A protein surface that mixes hydrocarbon side chains with charged and polar groups poses a double problem. A binder must cover the nonpolar atoms closely, yet any polar group it takes away from water needs a new partner. The site considered here, formed by helices and loops of a response regulatory domain-containing protein from Ewingella americana, is such a surface.

The target sequence is: MLNIAMMDADTYIKYGLSVYFNSKGINVMAASNISDLTVNLRSNEIDVVVMELFSRDDDVFECIEFVRSFSSKWPRSKLVIYTQVANEDAVKLLISVTGQKEIVYKTDSMHELASCVFSPWKDSLTCFDMAH

The starting design, an 81-residue minibinder, is: MRRRRRRLARRLQAERLQFEIRRLRAAIRRYERERRRRAGRDEEDEERDAAEEEIDDLLKRIYRAFSRQLQRLLDEEARDA

The binder meets the site with two helices. The first runs past the target's loops, near Ser55 to Asp59 and Gln84 to Val85. The second lies across target Phe61, Ile64, Leu93 and Val97 and continues toward Asn87. Each step mutates the best design so far, called the parent sequence, and is compared with it. All structures, and all gains, losses and neutral effects, are computational estimates rather than measurements.

The first step changes Ala65 to Ser in the binder's second helix, and the mutation is disfavored by the calculation. Alanine hydrogen bonds to target Asn87 through its backbone. Serine also bonds to Asn87, and binder Arg23 gains a contact with target Arg56, so the contacts do not explain the decline. Possibly the hydroxyl fails to repay the cost of leaving water, or serine supports the helix less well.

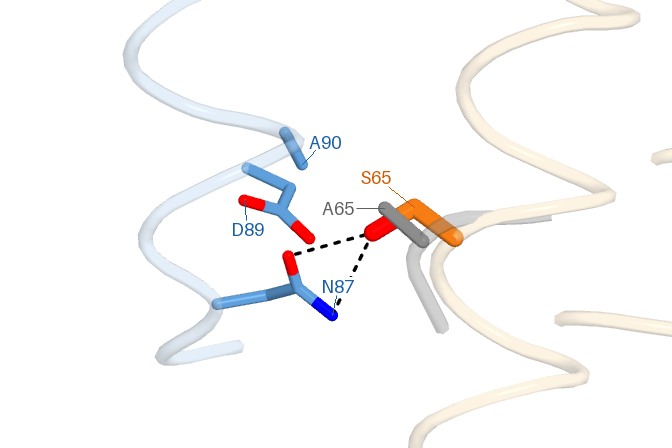
Ala65 to Ser near target Asn87, Asp89 and Ala90, with the old side chain in gray, the new one in orange and the target's residues in blue. The close-ups each come from a single predicted structure, whose polar contacts are dashed; the text follows the consensus of the predictions, so the two can differ.

Changing Glu15 to Gly, in the first helix, is predicted to be neutral. Neither residue makes lasting contact with the target, although binder Glu20 picks up a hydrogen bond to target Gln84. Glycine generally destabilizes helices, but no net penalty appears here. The parent sequence keeps Glu15.

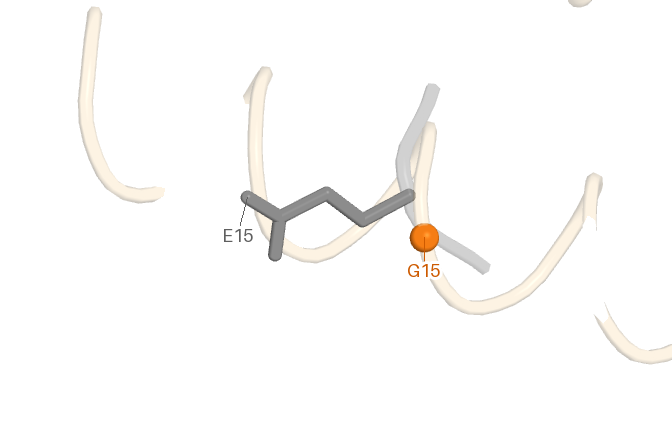
Glu15 to Gly, with no target residue close enough to be drawn.

With Glu34 to Arg, farther along the same helix, predicted binding is improved. The glutamate has no persistent partner on the target, and the arginine only grazes Phe61, which hardly accounts for the gain. One possibility is that a positive charge better suits a face bearing target Asp58, Asp59 and Glu65. Arg34 joins the parent sequence.

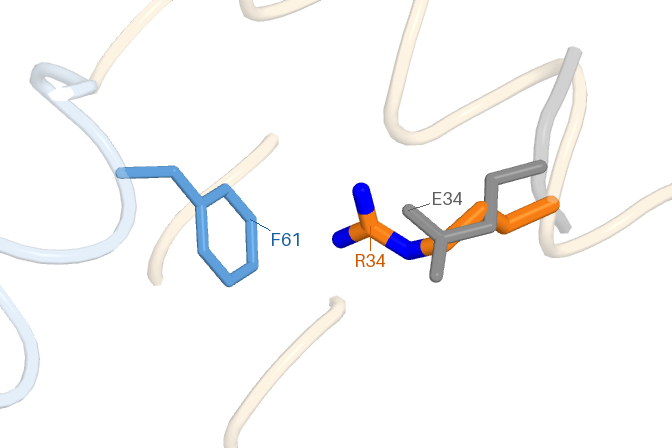
Glu34 to Arg beside target Phe61.

The next step, Ile55 to Tyr in the second helix, is predicted to be strongly deleterious. Isoleucine rests against target Phe61, Ile64, Glu65 and Arg68, whereas the tyrosine variant cannot be placed on the target with confidence. The likely inference is that a compact, branched side chain fits this space and a long, rigid ring does not.

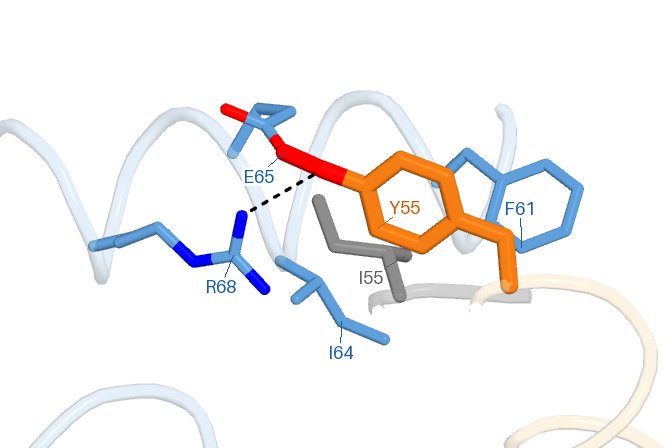
Ile55 to Tyr among target Phe61, Ile64, Glu65 and Arg68.

When Arg30 in the first helix is changed to Tyr, the design is predicted to bind much more weakly. Arginine forms a salt bridge with target Asp59, and tyrosine keeps no regular contact at all. The neighboring binder Tyr31 now touches and hydrogen bonds to Asp59, but this does not rescue the design. A neutral donor appears to be a poor substitute for the charged partner of this carboxylate.

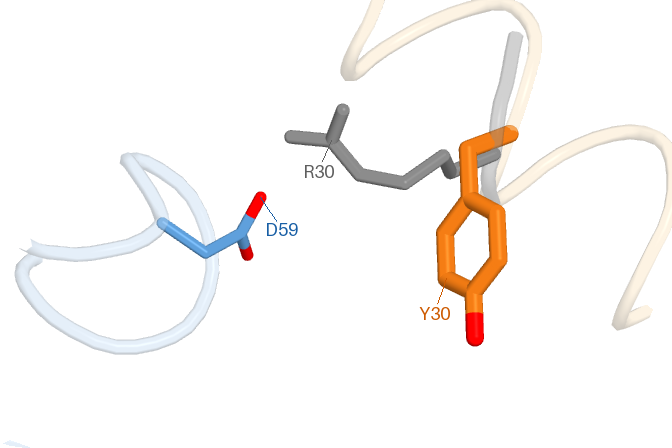
Arg30 to Tyr near target Asp59.

Arg61 to Leu and Gln69 to Asp, made together in the second helix, are heavily disfavored by the calculation. In the parent sequence, Arg61 lies against target Leu93, while Gln69 hydrogen bonds to Asn87 and to the backbone of Ala86. The double mutant has no reliable modelled position on the target. Aspartate is shorter than glutamine and lacks its amide donor, a plausible liability, but the two mutations cannot be judged separately.

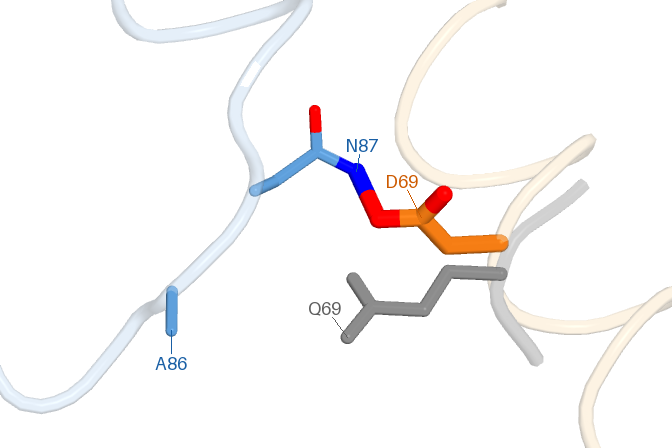
Gln69 to Asp near target Ala86 and Asn87.

Predicted binding is sharply reduced by Leu17 to Val in the first helix combined with Ile55 to Met in the second. Leu17 only brushes target Val85, and valine loses even that. Methionine retains target Phe61, Ile64 and Glu65 but gives up Arg68. Nearby, binder Ala51 loses its backbone hydrogen bond to that arginine, and binder Glu52 leaves Phe61. The clustering of these losses suggests that the flexible methionine reproduces isoleucine's shape poorly, although a contribution from Val17 is not excluded.

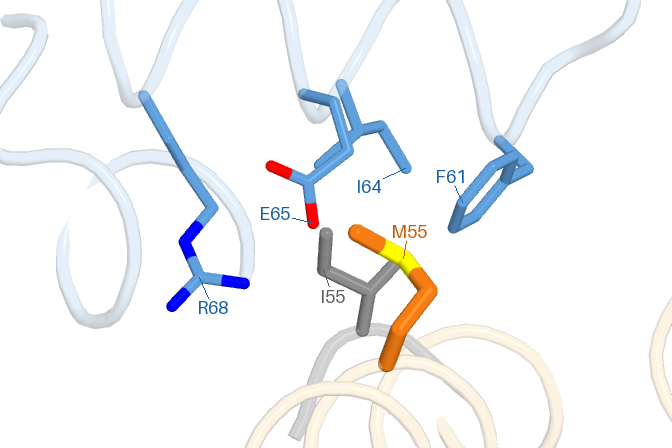
Ile55 to Met among target Phe61, Ile64, Glu65 and Arg68.

Ala27 to Ser, in the first helix, is predicted to be beneficial. Alanine makes only marginal contact with target Asp59, whereas serine hydrogen bonds both to Asp59 and to the backbone of Phe61. A hydroxyl can donate and accept, and here it seems to satisfy polar groups that a methyl cannot, with little added bulk. The same substitution is disfavored at position 65, where it adds no new hydrogen-bonding partner. Ser27 is carried forward.

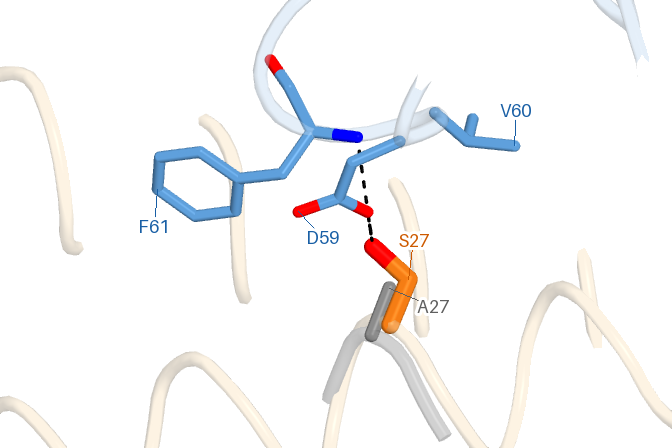
Ala27 to Ser beside target Asp59, Val60 and Phe61.

The following step pairs Asp42 to Gly, in the binder's loop, with Asp56 to His, in its second helix, and this variant is predicted to bind more tightly. Position 42 stays clear of the target, and position 56 just skims Phe61 with either side chain. Elsewhere, binder Glu20 loses a contact with target Phe54. These contacts offer no explanation. Removing negative charge near an acidic face may help, or glycine may ease the turn, but neither mutation can be credited alone. Both enter the parent sequence.

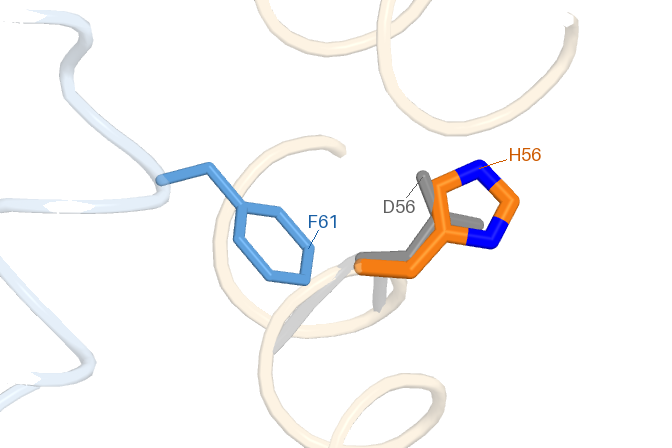
Asp56 to His beside target Phe61.

Ala51 to Arg together with Glu52 to Asp, in the second helix, leaves predicted binding unchanged. Arg51 preserves the backbone hydrogen bond to target Arg68 and adds side-chain packing against it, but also brings two positive charges close. Asp52, like the glutamate, touches target Phe61 and sits near the similarly charged Glu65. Added packing and added repulsion may roughly cancel. Neither mutation is retained.

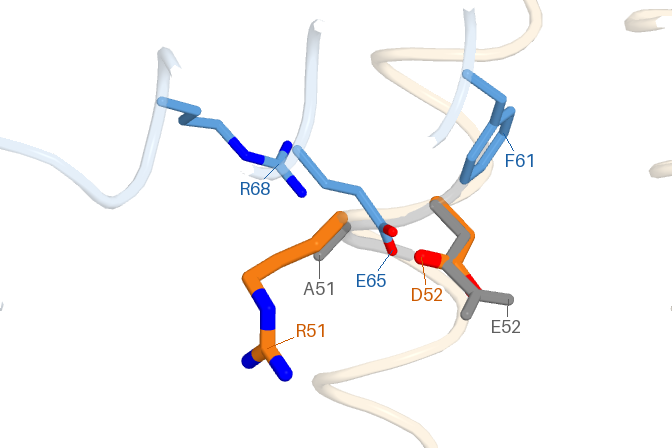
Ala51 to Arg and Glu52 to Asp near target Phe61, Glu65 and Arg68.

The calculation strongly disfavors Arg30 to Phe combined with Gln69 to Arg. Phenylalanine, like tyrosine before it, gives up the salt bridge to target Asp59 and finds no other partner. Arg69 loses the glutamine's hydrogen bonds to target Ala86 and Asn87, keeping only a glancing contact with the latter, and binder Phe66 comes off target Ala90. Since an aromatic residue at position 30 is already very costly alone, the separate effect of Arg69 remains uncertain.

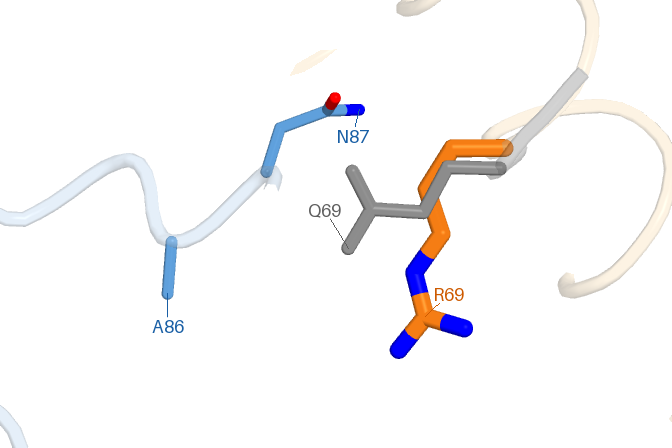
Gln69 to Arg near target Ala86 and Asn87.

For Arg16 to His, in the first helix, the predicted effect is neutral. Histidine lies against target Gln84 as arginine does, while binder Glu20 loses its packing on target Val85. The contact with Gln84 apparently does not require arginine's length or full charge. The parent sequence stays as it is.

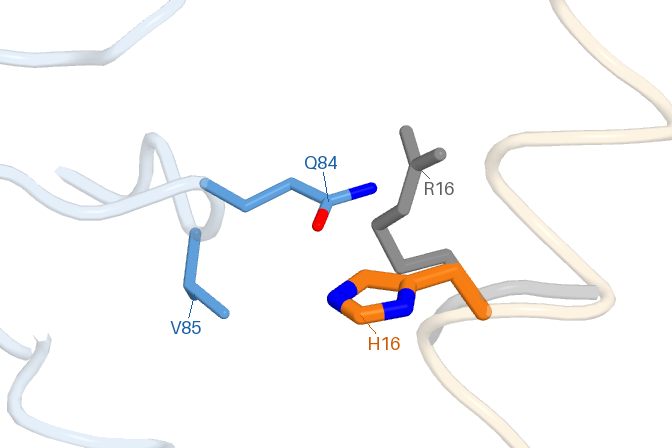
Arg16 to His near target Gln84 and Val85.

Arg23 to Phe and Leu59 to Tyr, one in each helix, are together predicted to be severely deleterious. Arg23 hydrogen bonds to the target backbone at Ser55 and Asp58 and leans on Arg56, while Leu59 nestles against target Val60, Phe61 and Ile64. With both replaced, the calculation finds no dependable arrangement of the complex. Phenylalanine cannot donate to backbone carbonyls, and tyrosine may crowd the nonpolar patch; either could be responsible.

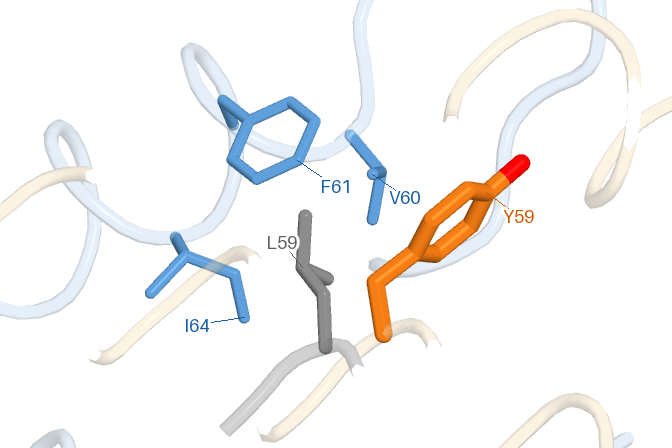
Leu59 to Tyr among target Val60, Phe61 and Ile64.

With Ile55 to His as the only mutation, predicted binding is greatly reduced. The isoleucine's packing on target Phe61, Ile64, Glu65 and Arg68 again gives way to a complex that cannot be modelled convincingly. Histidine is smaller than tyrosine, so bulk alone is an unlikely explanation. Taken together, the tyrosine, histidine and less conclusive methionine variants suggest that this position depends on a branched aliphatic shape.

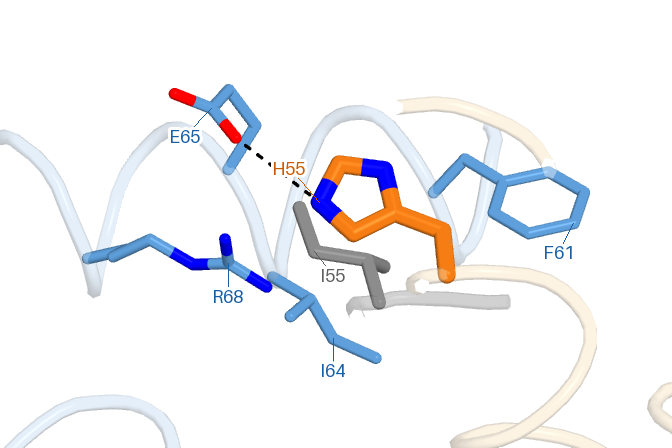
Ile55 to His among target Phe61, Ile64, Glu65 and Arg68.

Combining Arg16 to His with Leu59 to Met is neither favored nor disfavored by the calculation. His16 again rests on target Gln84. Methionine keeps the leucine's contacts with target Val60 and Phe61 but not Ile64, and binder Leu24 gains packing on Val60, perhaps in compensation. Because His16 is neutral alone, Met59 appears to be tolerated as well. The pair is not carried forward.

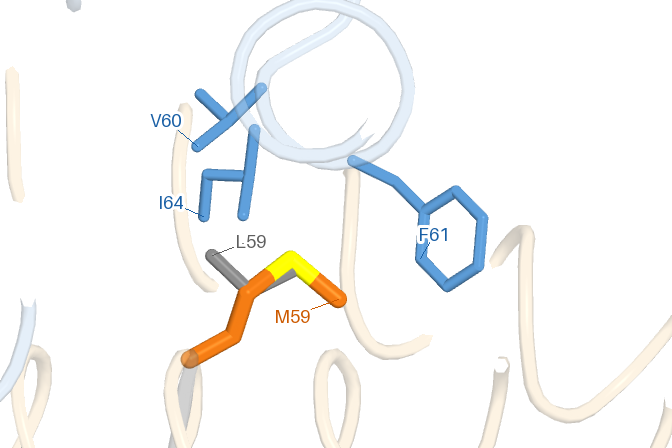
Leu59 to Met among target Val60, Phe61 and Ile64.

A variant with Ala51 to Gly and Leu58 to Tyr, both in the second helix, is predicted to bind more weakly. Glycine retains the backbone hydrogen bond to target Arg68, and tyrosine touches the same target residues as leucine: Ile64, Leu93, Leu94 and Val97. The surroundings shift, however. Binder Leu24 and Ile62 gain contacts with target Val60 and Phe54, respectively, but Glu20 leaves target Val85, Leu59 leaves Ile64, and Gln69 loses its bond to the Ala86 backbone. The larger ring may displace the helix, or glycine may loosen it; this step does not distinguish them.

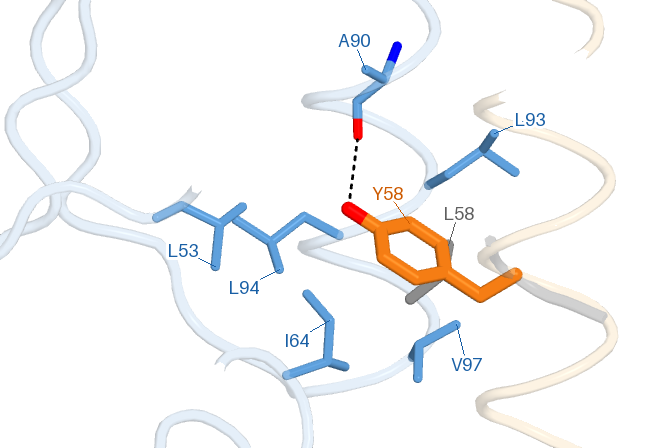
Leu58 to Tyr among target Leu53, Ile64, Ala90, Leu93, Leu94 and Val97.

The best design overall carries Ala27 to Ser, Glu34 to Arg, Asp42 to Gly and Asp56 to His. It is predicted to bind far more tightly than the starting design, and its interface is modelled with confidence.

Its sequence is: MRRRRRRLARRLQAERLQFEIRRLRASIRRYERRRRRRAGRGEEDEERDAAEEEIHDLLKRIYRAFSRQLQRLLDEEARDA

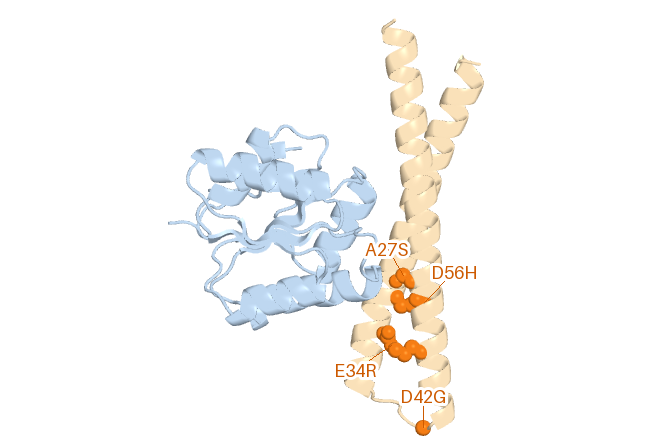
The whole final complex, with the target in pale blue, the binder in pale orange and the side chains that differ from the start as orange spheres.

For this target, the predictions favor an aliphatic center bordered by well-matched polar groups. Binder Ile55, Leu58 and Leu59 cover the patch around target Phe61, Ile64 and Leu93, and Ile62 and Phe66 extend that cover toward Ala90 and Phe54. Position 55 is best left as isoleucine, while position 59 also accepts methionine. Every variant with a ring at 55, 58 or 59 is disfavored, although only at 55 is the effect isolated.

At the border, the calculations favor a positive residue at binder position 30 and a small hydroxyl at 27, both serving target Asp59. They also support keeping Arg23 and Gln69 as donors to the target's loops, though each is tested only alongside another mutation. The favored designs retain salt bridges from binder Glu54 to target Arg68 and from binder Arg68 to target Asp89. Positions 15 and 16 tolerate the changes tried, and removing acidic side chains at the periphery may help, though not everywhere. The changes to avoid are rings in the aliphatic center, an aromatic residue in place of Arg30, and serine in place of Ala65.